The target was a DNA-binding helix-turn-helix protein from Weissella, or possibly one domain of it: MQLGEKITKLRQKMRMNQGEFARLIHVHQSTVSRYERNHIRPDTDTLLILSSLAEVSIHEFLSNRGE

The starting binder was a nanobody: EVQLVESGGGLVQPGGSLRLSCAASGSISKFTLTAWYRQAPGKGRELVAGIIARHIIRYADSVKGRFTISRDNAKNTLYLQMNSLRPEDTAVYYCAFYRLSRETDEPTQYWGQGTLVTVSS

Predicted starting complex, target first:
Amino acid sequence: MQLGEKITKLRQKMRMNQGEFARLIHVHQSTVSRYERNHIRPDTDTLLILSSLAEVSIHEFLSNRGE
Amino acid sequence: EVQLVESGGGLVQPGGSLRLSCAASGSISKFTLTAWYRQAPGKGRELVAGIIARHIIRYADSVKGRFTISRDNAKNTLYLQMNSLRPEDTAVYYCAFYRLSRETDEPTQYWGQGTLVTVSS
């Protein structure tokens, strides 16, 4: 599973739309859309927040293994 | 099932302070996000402050420096200390707790009924 798909799955598990999720992780809504489509990669600070929300390490969050 | 009950709202003058509490009927340590939201009349609900995982804290820009979120896992309570209140802080404040669904149909989010904060002279 690519990183963008993991981000989409995380957001959907939290039942947030992209705007709500963008405010939570402190980015613009368009940035969330670009993350989810794999157009841009989150920076290290954002990856820490995402992995913390997903309750896994950054290494595990970045892995290509899907569940 | 976890139930959330907010308290501490009320009428306060500009510049005043209020402390909101959100008491949970069960353990809150399992939630990946514990947060306060607010909804002013005629507006959408917005994030005010949240605690992600153990101690990652996020604030809306409009409340940064004036509000402080905290929680007490032993008392299963989330708090919001609101200082330097302004009329634009007038809203119904809700607590919300989120966890990731694992292998069941259990709810991933829980919401309180809200507590009204009115800031007016």
């Amino acid at each position: 599973m690519q990183l963008g798909e993991k981000i989409t799955k995380l957001r959907q598990k939290m039942r947030m739309n992209q705007g709500e999720f963008a405010r939570l992780i402190h980015v613009h809504q368009s940035t969330v859309s670009r993350y989810e489509r794999n157009h841009i990669r989150p920076d290290t600070d954002t990856l820490l927040i995402l992995s913390s929300l997903a309750e896994v390490s950054i290494h595990e969050f970045l892995s290509n293994r899907g569940e | 099932e976890v139930q959330l009950v907010e308290s501490g709202g009320g009428l306060v003058q500009p510049g005043g302070s209020l402390r909101l509490s959100c008491a949970a009927s069960g353990s809150i340590s399992k939630f990946t996000l514990t947060a306060w939201y607010r909804q002013a009349p005629g507006k959408g609900r917005e994030l005010v402050a949240g605690i992600i995982a153990r101690h990652i804290i996020r604030y809306a820009d409009s409340v940064k420096g004036r509000f402080t979120i905290s929680r007490d896992n032993a008392k299963n309570t989330l708090y919001l200390q609101m200082n330097s209140l302004r009329p634009e802080d007038t809203a119904v404040y809700y607590c919300a707790f989120y966890r990731l669904s694992r292998e069941t149909d259990e709810p991933t989010q829980y919401w309180g009924q809200g507590t009204l904060v009115t800031v007016s002279s």

The site was largely helical and hydrophobic. The nanobody's Leu33, Leu47 and Ile52 gathered around target Leu24, its Thr32 met target Leu53 and Glu55, and CDR3 covered target Lys13 through Met16. Numbering is sequential along each chain, with no antibody scheme. All structures and binding effects here were inferred by computation rather than observed.

The first step was Y98W in CDR3, which in silico raised affinity greatly. Tyrosine had rested against target Met14 and Met16. Tryptophan kept that packing and added a hydrogen bond to the Met14 backbone, while binder Thr32 gained one to target Glu55. A broad indole with an NH donor probably suited this methionine patch, and the variant became the working design.

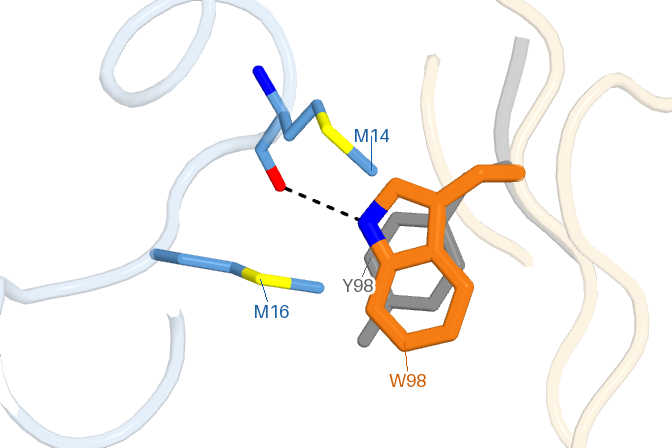
Y98W beside target Met14 and Met16, with the old side chain gray, the new one orange and target residues blue. The close-ups each come from a single predicted structure, whose polar contacts are dashed; some don't hold up in repeat predictions, and the text doesn't count them.

The R58K variant, altered in CDR2, was predicted to be a far weaker binder. Arginine had lain against target Ile49, perhaps using its flat guanidinium group. With lysine the complex could not be placed reliably, so the cause remained uncertain, and Arg58 stayed.

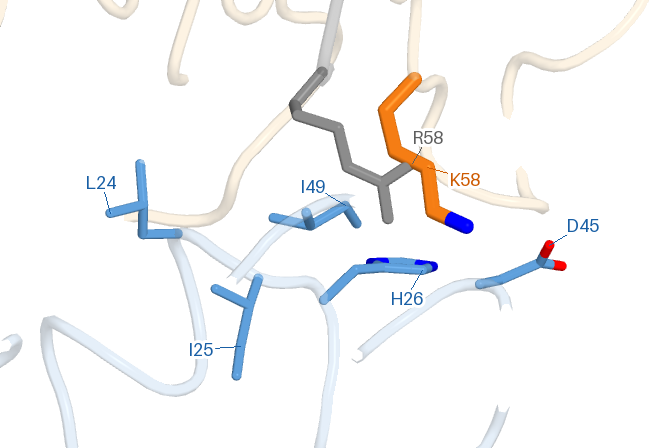
R58K with target Leu24, His26, Asp45 and Ile49.

With L33F in CDR1, the target was expected to be held far more weakly. Leucine had touched target Leu24, whereas phenylalanine yielded no trustworthy binding geometry. The ring may have been too bulky, and leucine was retained.

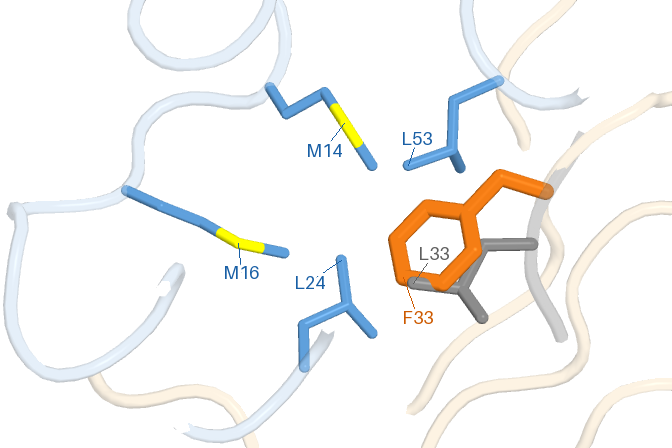
L33F among target Met14, Met16, Leu24 and Leu53.

Together, L100V and P107A in CDR3 raised the computed affinity. Leu100 had contacted target Lys13 and Met14; the shorter valine sat against target Met14, Ala54 and Glu55. Pro107 had made no lasting contact, but alanine packed against target Lys13 and formed a backbone-to-backbone hydrogen bond with it, plausibly through the amide NH that proline lacks. Binder Ser101 also gained a backbone bond to that lysine, and binder Arg102 reached target Val56 and formed a salt bridge with Glu60. Both mutations were carried forward, their separate shares unknown.

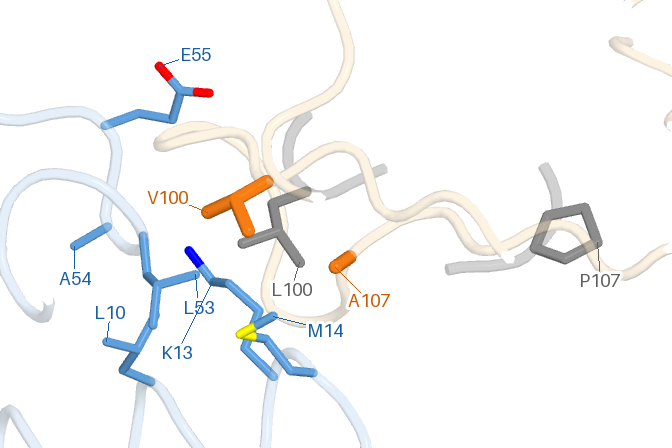
L100V and P107A with target Lys13, Met14, Ala54 and Glu55.

The W98Y and A107G variant was modelled as a much weaker binder and was dropped. Tyrosine still touched the target methionines but lost the hydrogen bond to Met14. Glycine kept the backbone bond to target Lys13 without alanine's packing, and binder Val100 slipped off target Ala54 and Glu55. Either mutation could have loosened the loop.

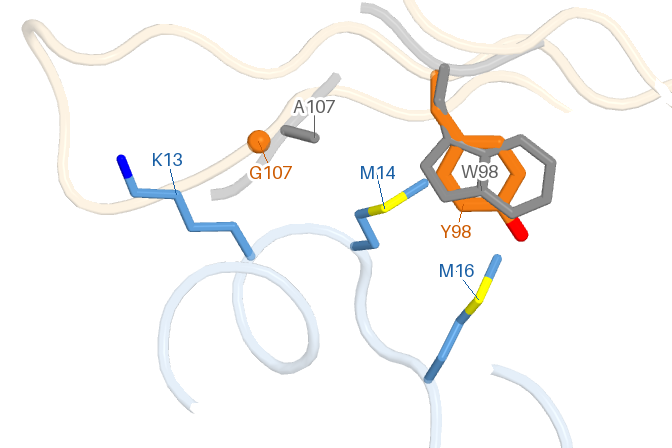
W98Y and A107G with target Lys13, Met14 and Met16.

With A53S in CDR2 and R99K in CDR3, the predicted hold on the target tightened. Binder residue 53 only grazed target Ser52 before and after, and neither side chain at 99 made a persistent contact. The contacts did not explain the gain, but both mutations joined the working design.

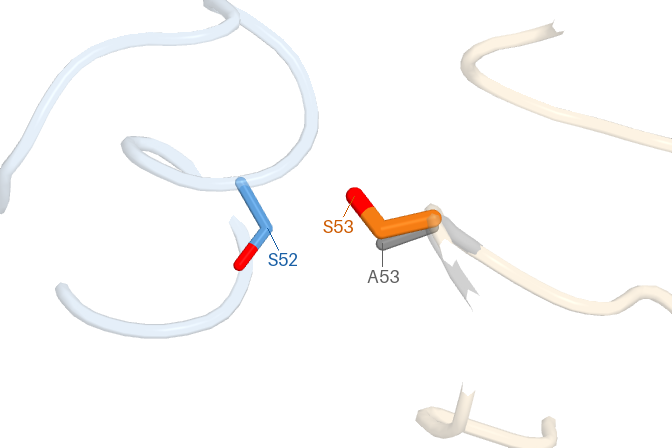
A53S beside target Ser52.

In silico, T104S and E106V in CDR3 left affinity about the same. Serine preserved threonine's main-chain hydrogen bond to target Lys13. Valine leaned on target Arg15, which glutamate had only brushed, without evident benefit. Neither was kept.

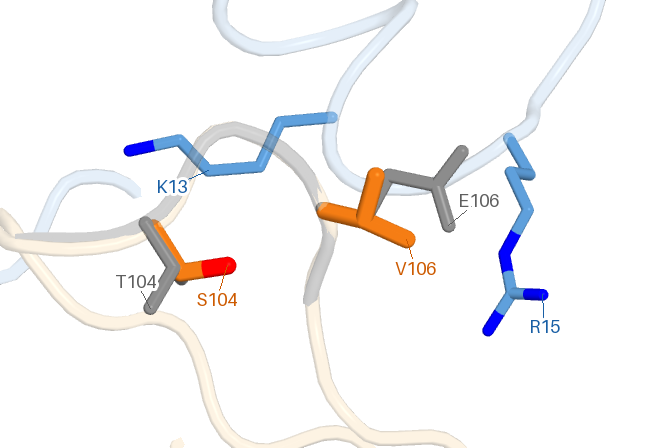
T104S and E106V near target Lys13 and Arg15.

The S53L and S101R variant was the weaker binder by prediction and was set aside. Leucine turned a glancing contact with target Ser52 into packing against Ser52 and Glu55, arginine retained the backbone bond to target Lys13, and binder Lys99 gained a salt bridge to target Glu55. These added contacts offered no clear reason for the decline.

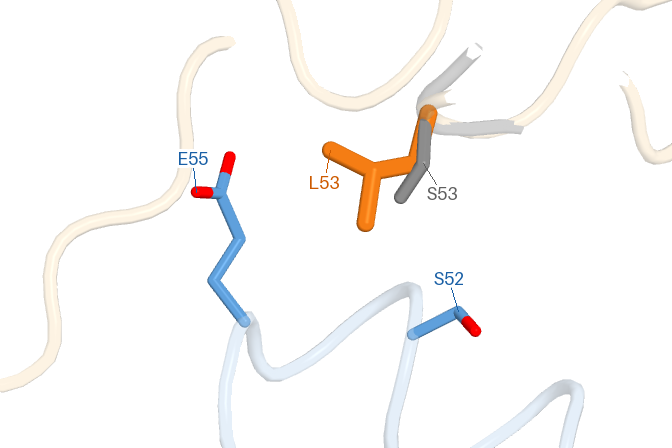
S53L beside target Ser52 and Glu55.

With S53E and R102K, the nanobody was expected to grip far more weakly. Ser53 had skimmed target Ser52, and Arg102 had engaged target Val56 and Glu60, but the variant gave no dependable complex for comparison. Repulsion between the new glutamate and target Glu55 was one possibility. The working design stood.

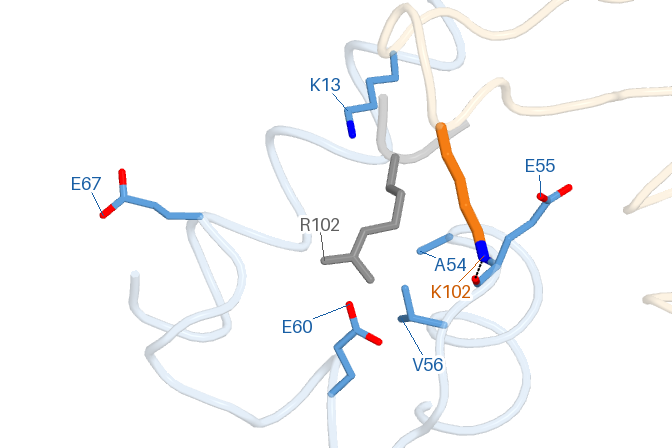
R102K with target Glu55, Val56 and Glu60.

K30R in CDR1 and S101A in CDR3 made little difference to computed affinity and were not retained. Arginine gave up lysine's faint contact with target Glu55. Alanine kept the backbone bond to target Lys13, suggesting that the serine hydroxyl was dispensable.

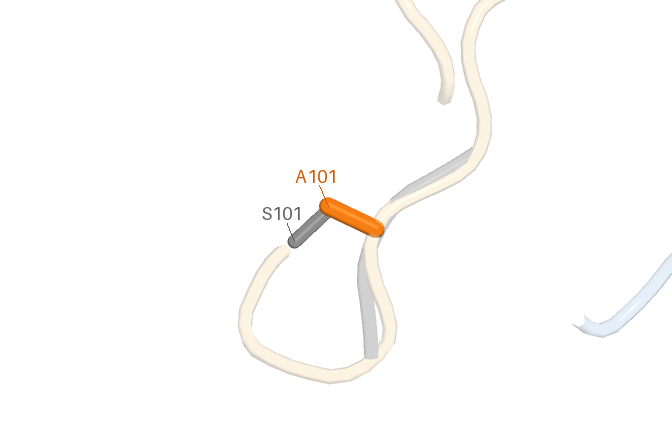
S101A, with no target residue near enough to draw.

The I52D and S101Y variant was modelled as weaker than the working design and was discarded. Ile52 in CDR2 had nestled against target Leu24, Ser52 and Leu53; aspartate offered only a hydrogen bond to that serine. Tyrosine maintained the backbone bond to target Lys13. Lost hydrophobic packing probably outweighed the new contacts from binder Arg54 to target Ser52 and Val56.

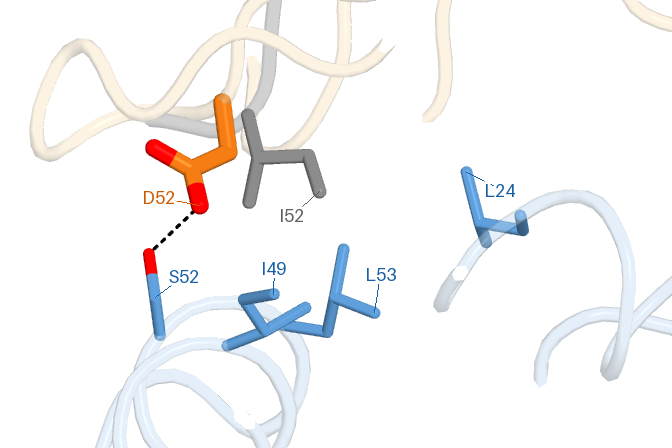
I52D among target Leu24, Ile49, Ser52 and Leu53.

With D105Q and E106D in CDR3, the target was predicted to be held about equally tightly. Binder residue 105 still just brushed target Lys13, while 106 shifted its light touch from target Lys13 and Arg15 to Gln12 and Lys13. Both positions seemed peripheral, and neither mutation was adopted.

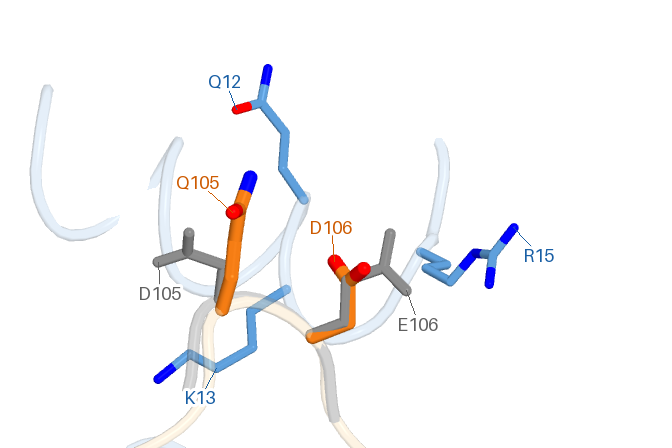
D105Q and E106D near target Gln12, Lys13 and Arg15.

In silico, I52F with R102K lowered affinity sharply. Phenylalanine stayed on target Leu24 and Leu53 but traded Ser52 for Ile49, while its CDR2 neighbours gained hydrogen bonds. Lysine still touched target Val56 but lacked the salt bridge to Glu60, and binder Val100 lost target Ala54. Extra bulk, the shorter cation or both could have been responsible, and the pair was rejected.

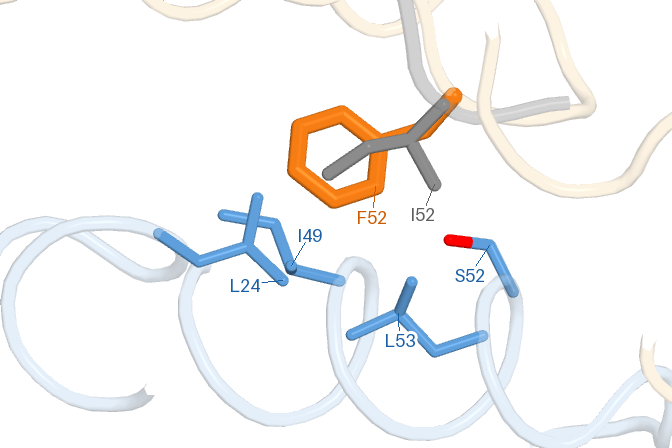
I52F among target Leu24, Ile49, Ser52 and Leu53.

The variant carrying E106V alone was computed to be neither appreciably stronger nor weaker. Valine again replaced marginal contacts with packing against target Arg15, which apparently added little. Glu106 remained in the binder.

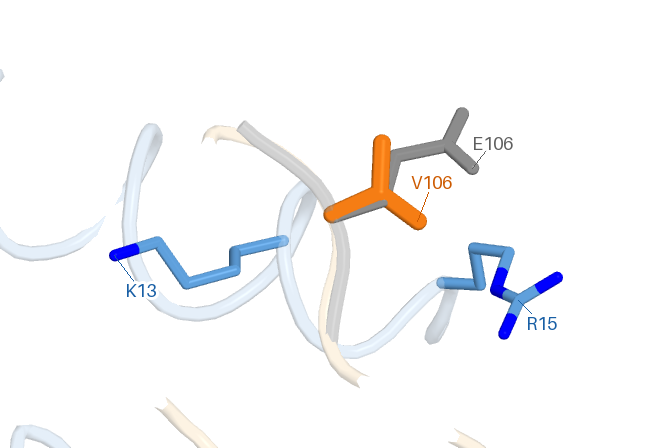
E106V near target Lys13 and Arg15.

With W98Y and V100Y, the expected hold was far weaker. Tyr98 touched target Met14 but lost the hydrogen bond to it and the packing on Met16. Tyr100 left valine's site on target Met14, Ala54 and Glu55 for Lys13. Binder residues 101, 104 and 107 lost their backbone bonds to that lysine, suggesting a displaced loop, for which a new salt bridge from binder Asp105 did not compensate. Neither mutation was kept.

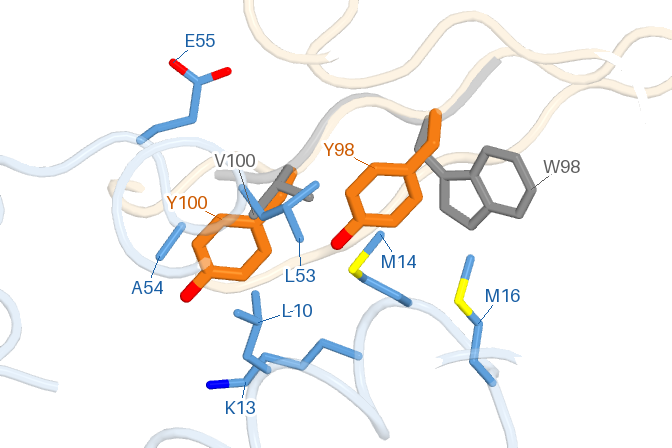
W98Y and V100Y with target Lys13, Met14, Met16, Ala54 and Glu55.

I52Y and R58L in CDR2 greatly reduced the modelled affinity and were dropped. Tyrosine exchanged target Ser52 for Ile49 and hydrogen-bonded to the target Leu24 backbone, while leucine preserved arginine's contact with Ile49. Binder Trp98, however, lost its bond to target Met14, hinting that changes in CDR2 could unsettle CDR3.

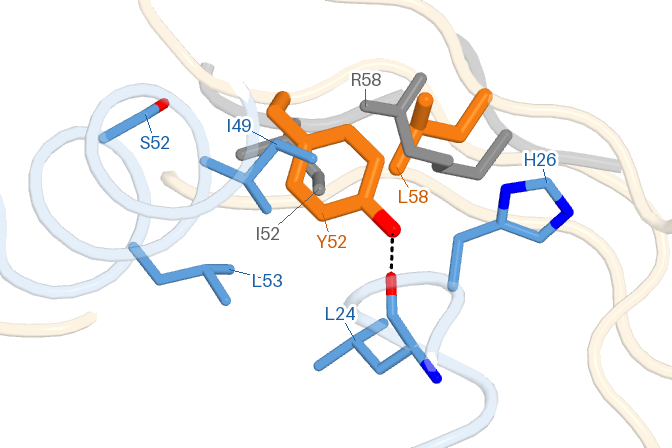
I52Y and R58L with target Leu24, Ile49, Ser52 and Leu53.

The S101W and R102Y variant was predicted to bind about as well as the working design, which stayed unchanged. Tryptophan retained the backbone bond to target Lys13. Tyrosine kept arginine's packing on target Val56 without the Glu60 salt bridge. That bridge thus seemed replaceable, perhaps because binder Lys99 now paired with target Glu55.

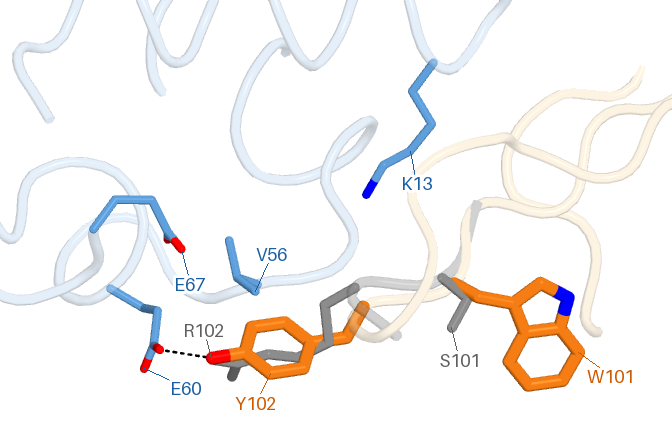
S101W and R102Y with target Lys13, Val56 and Glu60.

With S53Q and Y59L in CDR2, the computed grip was essentially unchanged. Where serine had only skimmed target Ser52, glutamine packed against it and hydrogen-bonded to its backbone and to target Glu55. Leucine lost tyrosine's slight contact with target His26. The cost of desolvating polar groups may have cancelled the new bonds, and the pair was not adopted.

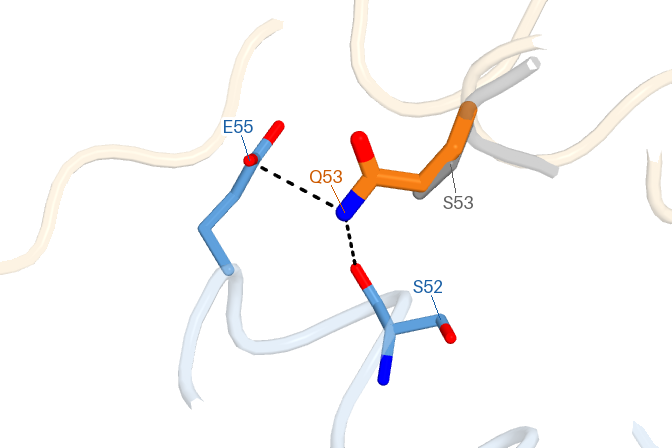
S53Q beside target Ser52 and Glu55.

The best design carried A53S, Y98W, R99K, L100V and P107A, and was predicted to bind far better than the start, with a confidently modelled interface: EVQLVESGGGLVQPGGSLRLSCAASGSISKFTLTAWYRQAPGKGRELVAGIISRHIIRYADSVKGRFTISRDNAKNTLYLQMNSLRPEDTAVYYCAFWKVSRETDEATQYWGQGTLVTVSS

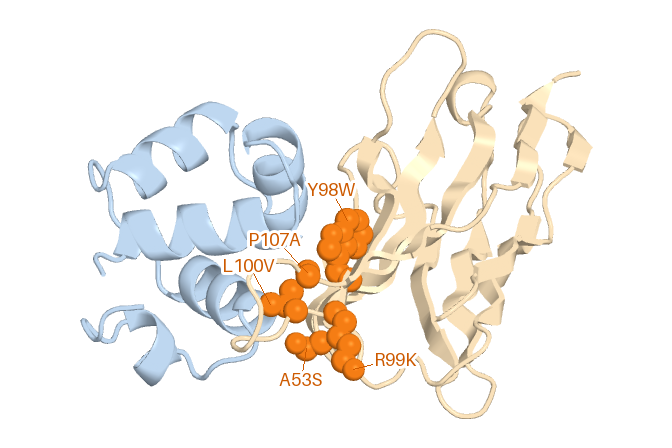
The final complex, with the target pale blue, the binder pale orange and the side chains that differ from the start as orange spheres.

For this target, the predictions favored a CDR3 with tryptophan at 98, covering target Met14 and Met16 and bonding to the Met14 backbone; this was the only gain traced to a single mutation. They also favored compact Val100 and Ala107, taken together, in a loop whose backbone engaged target Lys13. Binder Arg102 suited target Val56 and Glu60, although tyrosine was tolerated in one pairing. Around target Leu24, the preferred binder side chains were aliphatic, Leu33 and Ile52 alongside the unvaried Leu47, with binder Arg58 on target Ile49 and the likewise unvaried Thr32 on target Leu53 and Glu55. Binder Ser53 and Lys99 helped jointly for no visible reason, while positions 101 and 104 to 106 allowed some variety.

The predictions argued against phenylalanine at binder position 33 and lysine at 58. On the less certain evidence of paired mutations, they also disfavored aspartate or aromatics at 52, leucine or glutamate at 53, tyrosine at 100 and lysine at 102. Preserving the hydrophobic fit and the CDR3 backbone bonds appeared to matter more than adding contacts at the rim.